Substitutions in a minibinder against dihydropteroate synthase

The target is dihydropteroate synthase from Rhodospirillales, possibly a single domain of it: MDSLLLADKSPALPRAFCLAPSAVSGSFPLYVIPLGMTPGGAHDSPTWMVIWRDETGIASRTVVSREALVQWACQGGDEILAHTTRRMRFCEGKGPSSFLETMLPGGPVVMGIINVTPDSFSDGGNCLDVDTAVARGIAMLEAGAGILDVGGESTRPGATPVCHDEEIRRVVPVIRALANAGAVISVDTRHAPVMEAAVAAGASIINDVSALSGPCSLDMAARLGKPVILMHMQGEPGTMQQAPSYMCSALDVFDALEERIQACRRAGIDQRNICVDPGIGFGKLASHNADILGHLGLYCGLGCPVALGVSRKSFIGQVAGVADPLQRLPGSLALATLGWEQGINIVRAHDVAATVQARNVWQAVRSAAQ

The starting design is a 71-residue minibinder: SNPYLRRYLQWLSENASPGNAESDRRASLMILELLRERRDQSGGALEERFQEARRMIEDYLRARARADDRN

All structures and binding changes described here are computational predictions, not experimental observations.

The first variant carries L34Q, and the modelled interface deteriorates sharply. Leu34, in the binder's second helix, lies against the target's Ala135, Arg136 and Ala139, whereas glutamine keeps only Ala135. The binder's Tyr4 and Leu5 also lose their backbone hydrogen bonds to target Glu142, although its Asn2 gains a bond there. A polar amide is probably a poor cover for alanine methyl groups. The starting design remains the current lead.

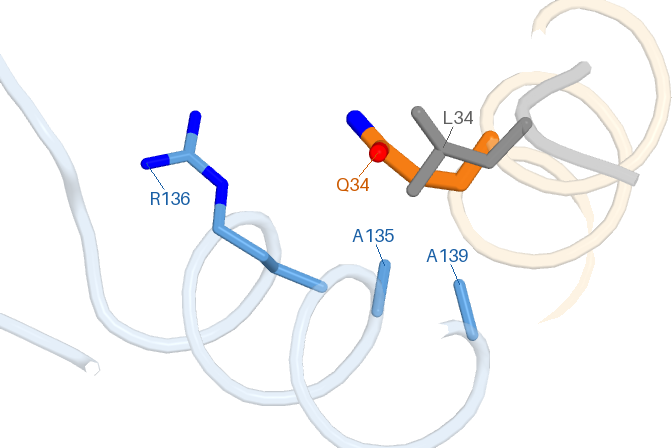
L34Q beside target Ala135, Arg136 and Ala139, with the old side chain in gray, the new one in orange and target residues in blue. Each close-up shows one of several predicted models, with close polar atoms joined by dashes; the description keeps to bonds found in a majority of the models.

Y4F, L5H and W11Y together are predicted to impair binding severely. In the current lead, these first-helix positions meet the target at Leu141, Glu142 and Gly182 (Tyr4), Ile138 and Glu142 (Leu5), and Arg176, Ala177 and Asn180 (Trp11). The variant has no reliable placement on the target, and no single substitution can be blamed.

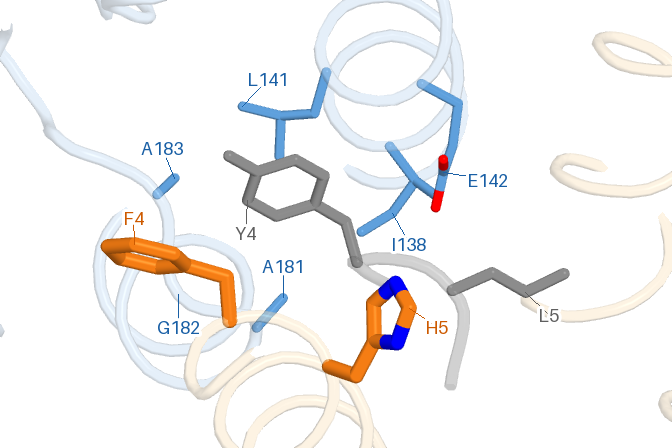
Y4F and L5H, laid onto the current lead's pose, near target Ile138, Leu141, Glu142 and Gly182.

With R7T, the predicted effect is strongly negative. Threonine touches target Ala181 just as the first-helix arginine does. Elsewhere, the binder's Tyr4 and Leu5 lose their backbone bonds to target Glu142, while other contacts appear, including a salt bridge from binder Arg38 to that glutamate. The local contacts do not explain the result, though threonine's low helix propensity may contribute.

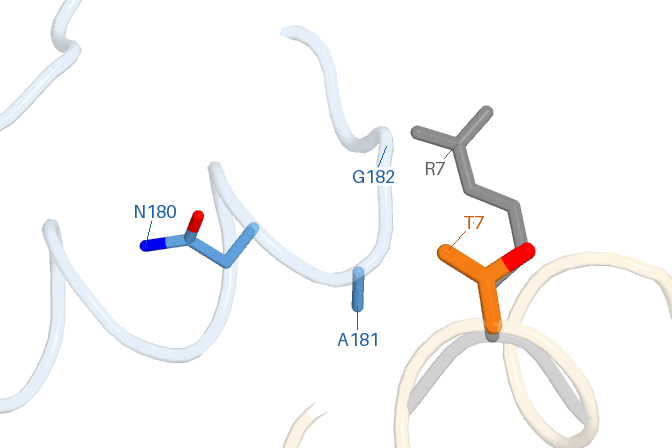
R7T next to target Asn180, Ala181 and Gly182.

The combination of R7I, I31A and L34T scores far below the current lead. Besides replacing the arginine over target Ala181, it shortens the binder's Ile31, which rests on target Ala135 and Ile138, and the nearby Leu34. No dependable pose emerges. Lost hydrophobic bulk on the second helix is a plausible cause, but the three effects cannot be separated.

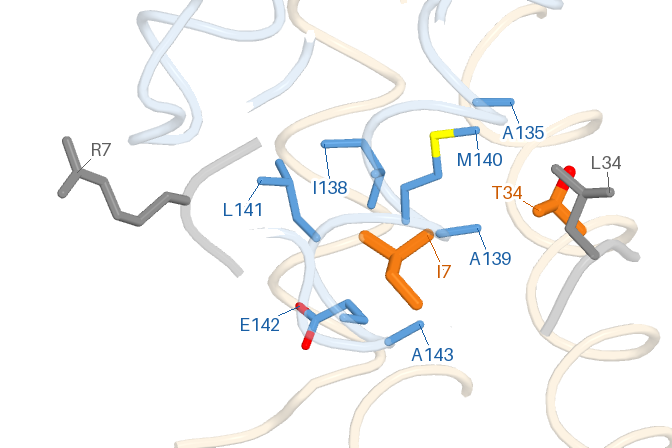
R7I and L34T, overlaid on the current lead's pose, with target residues including Ala135, Ile138, Ala139 and Glu142.

Y8W makes the design much less likely to bind, by the model. Tryptophan keeps the first-helix tyrosine's contacts with target Val134 and Ile138, but the binder shifts: its Trp11 leaves target Arg176 and its Met30 leaves target Asp131. The larger ring may not fit without displacing both helices.

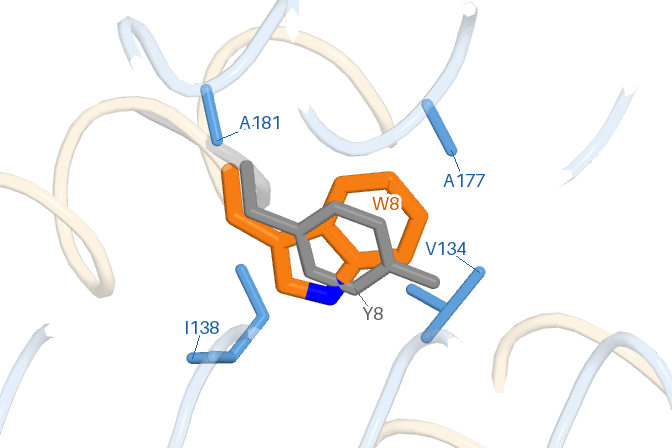
Y8W among target Val134, Ile138, Ala177 and Ala181.

With A27T, the modelled interface improves. The alanine, in the second helix, only leans on target Asp131. Threonine hydrogen-bonds to that aspartate and also contacts target Val134 and Ala135. Its hydroxyl and methyl groups seem well matched to a spot where a carboxylate borders nonpolar surface. The binder's Ser23 gains a bond to Asp131 too, and its Asn2 bonds to target Glu142 as Tyr4 lets go. This variant becomes the current lead.

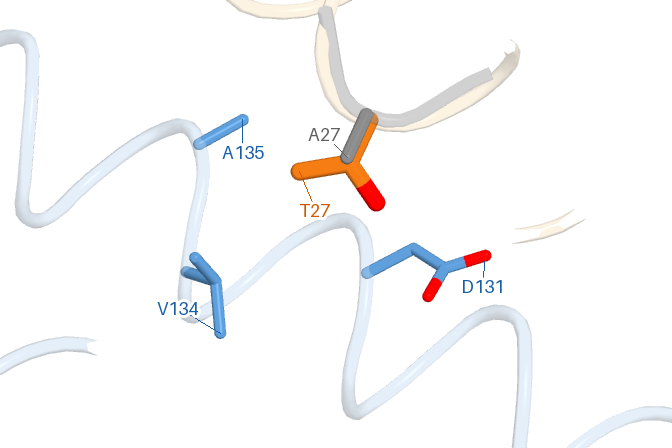
A27T with target Asp131, Val134 and Ala135.

For R7K, Y8I and W11M together, the predicted effect is heavily negative. In the current lead, the binder's Arg7 bonds to the backbone of target Ala181, Tyr8 covers target Val134, Ile138 and Ala181, and Trp11 hydrogen-bonds to target Asn180. The variant's position is uncertain. Removing two aromatic rings may strip too much surface from the first helix, though neither loss is tested alone.

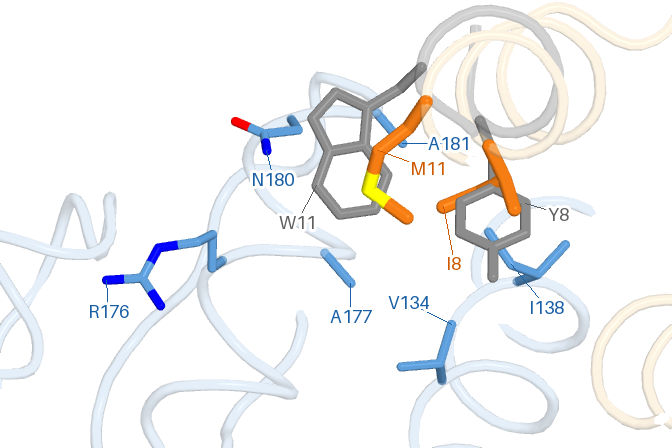
W11M and Y8I with target Val134, Ile138, Arg176, Ala177, Asn180 and Ala181.

L34N scores well below the current lead. Asparagine only grazes target Ala135, Arg136 and Ala139, which leucine covers, and the binder's Thr27 loses contact with Ala135. A new salt bridge from binder Arg38 to target Glu142 evidently does not compensate. As with glutamine, the result suggests that this patch needs a nonpolar side chain.

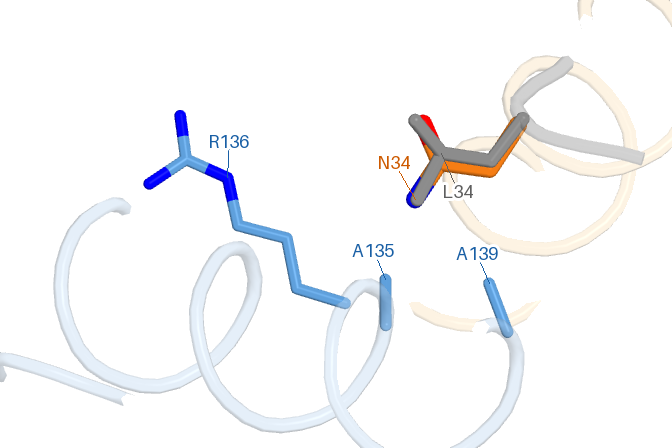
L34N facing target Ala135, Arg136 and Ala139.

A variant with Y4K, Y8W and W11Q is far less likely to bind, by the model, and has no well-defined pose. It exchanges the rings over target Leu141 and Ala177 for flexible polar side chains. It also includes the tryptophan at binder position 8 that was unfavorable alone, so the cost of the other two substitutions is unknown.

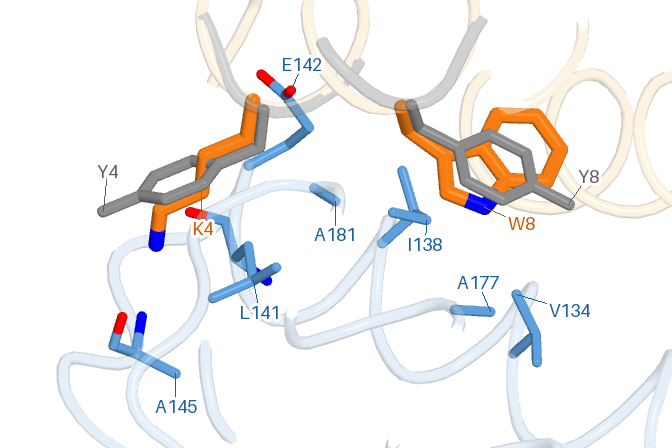
Y4K and Y8W, superimposed on the current lead's pose, near target Val134, Ile138, Leu141 and Glu142.

When L5N, W11Y and T27A are combined, the modelled interface deteriorates badly. The substitutions put an amide where leucine meets target Ile138, shrink the ring beside target Asn180, and remove the hydroxyl that bonds to target Asp131. The model cannot place this binder with confidence. Reversing the earlier gain at position 27 probably contributes, but its share is unclear.

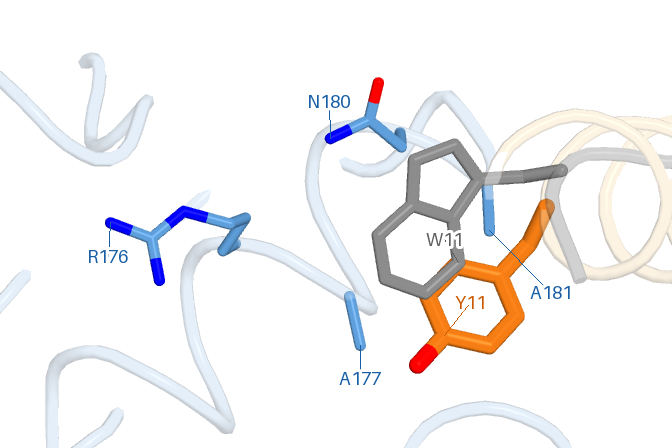
W11Y, laid onto the current lead's pose, beside target Arg176, Ala177, Asn180 and Ala181.

Together, Y4F, M30L and A67W are predicted to improve binding. Phe4 keeps the tyrosine's contacts with target Leu141 and Gly182 and restores packing and a backbone hydrogen bond with target Glu142, while binder Asn2 loses its bond there. Leu30 touches only target Asp131, where methionine also reaches Thr132 and Ala135. Position 67, in the binder's third helix, has no consistent target contact before or after. No substitution can be credited alone, but the tyrosine hydroxyl appears dispensable. All three carry forward into the current lead.

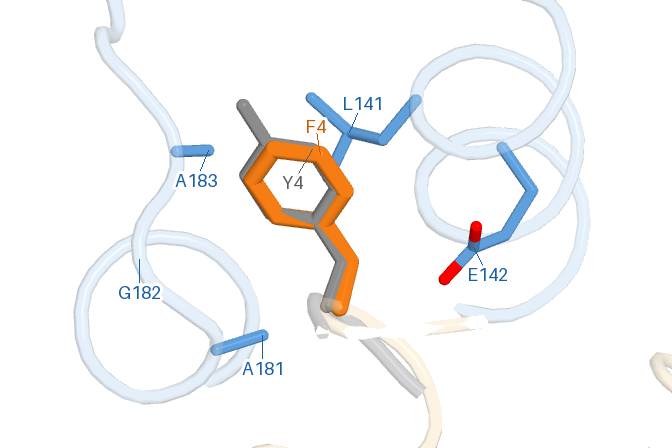
Y4F with target Leu141, Glu142, Ala181 and Gly182.

F4R has a large negative predicted effect. Arginine makes no lasting contact with the target, giving up the phenylalanine's hold on Leu141, Glu142 and Gly182. The pose moves, and binder Tyr8 separates from target Ala181. Despite the nearby glutamate, this site seems to prefer an aromatic ring to a positive charge.

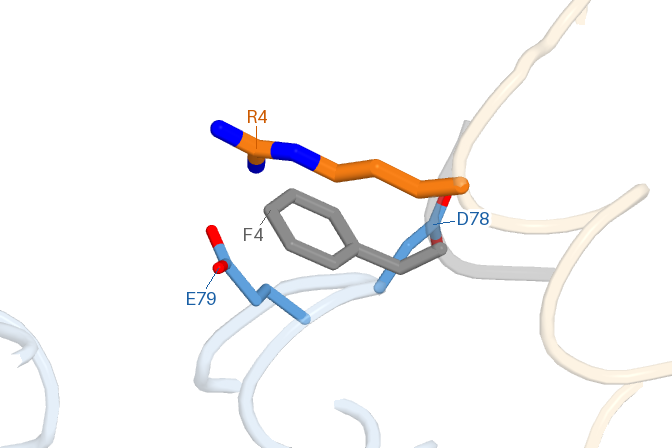
F4R, with the previous binder laid onto the new pose, alongside target Asp78 and Glu79.

R26M is predicted to impair binding greatly. Arg26, in the binder's second helix, lies against target Leu128 and forms a salt bridge with target Asp131; neutral methionine does neither. The backbone bonds from binder Phe4 and Leu5 to target Glu142 also disappear, suggesting that the charge pair helps seat the whole binder.

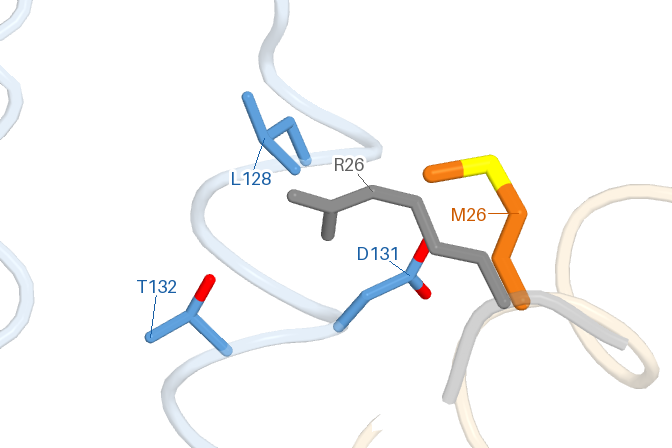
R26M near target Leu128, Asp131 and Thr132.

With T27N, the design scores far below the current lead. Asparagine touches target Asp131 but loses threonine's hydrogen bond and its contacts with target Val134 and Ala135. Binder Ser23 also loses its bond to Asp131, although Arg7 gains one to the backbone of target Ala181. Polarity alone appears insufficient here, and threonine's compact, branched shape probably matters.

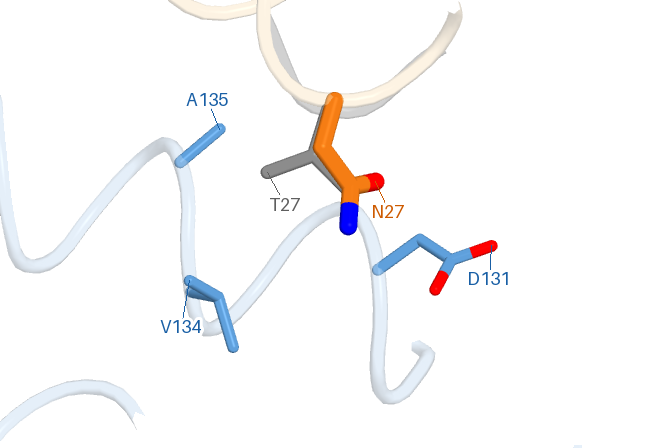
T27N against target Asp131, Val134 and Ala135.

The best design overall carries Y4F, A27T, M30L and A67W. It scores far above the starting design and has a confidently predicted interface: SNPFLRRYLQWLSENASPGNAESDRRTSLLILELLRERRDQSGGALEERFQEARRMIEDYLRARARWDDRN

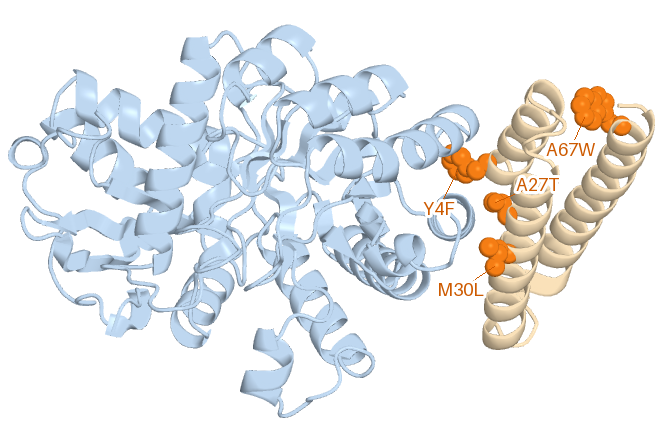
The final complex, with the target in pale blue, the binder in pale orange and side chains that differ from the start as orange spheres.

The predictions favor a binder that covers the target's nonpolar surface with two helices and pairs with the acidic residues at either end. On the first helix, that means phenylalanine or tyrosine at position 4 over target Leu141 and Gly182, arginine at 7 by Ala181, and tyrosine at 8 over Val134 and Ile138. The binder's Leu5, Trp11 and Ile31 also contribute packing, but are only changed in combinations, so their requirements are less certain.

On the second helix, the model prefers Arg26 and Thr27 to engage target Asp131, supported by Ser23, and Leu34 over target Ala135, Arg136 and Ala139. Target Glu142 is held by the binder's backbone at positions 4 and 5 and by its Arg38 and Arg49. The predictions argue against amides at binder positions 27 and 34, arginine at 4, threonine at 7, the bulkier tryptophan at 8, and losing the positive charge at 26.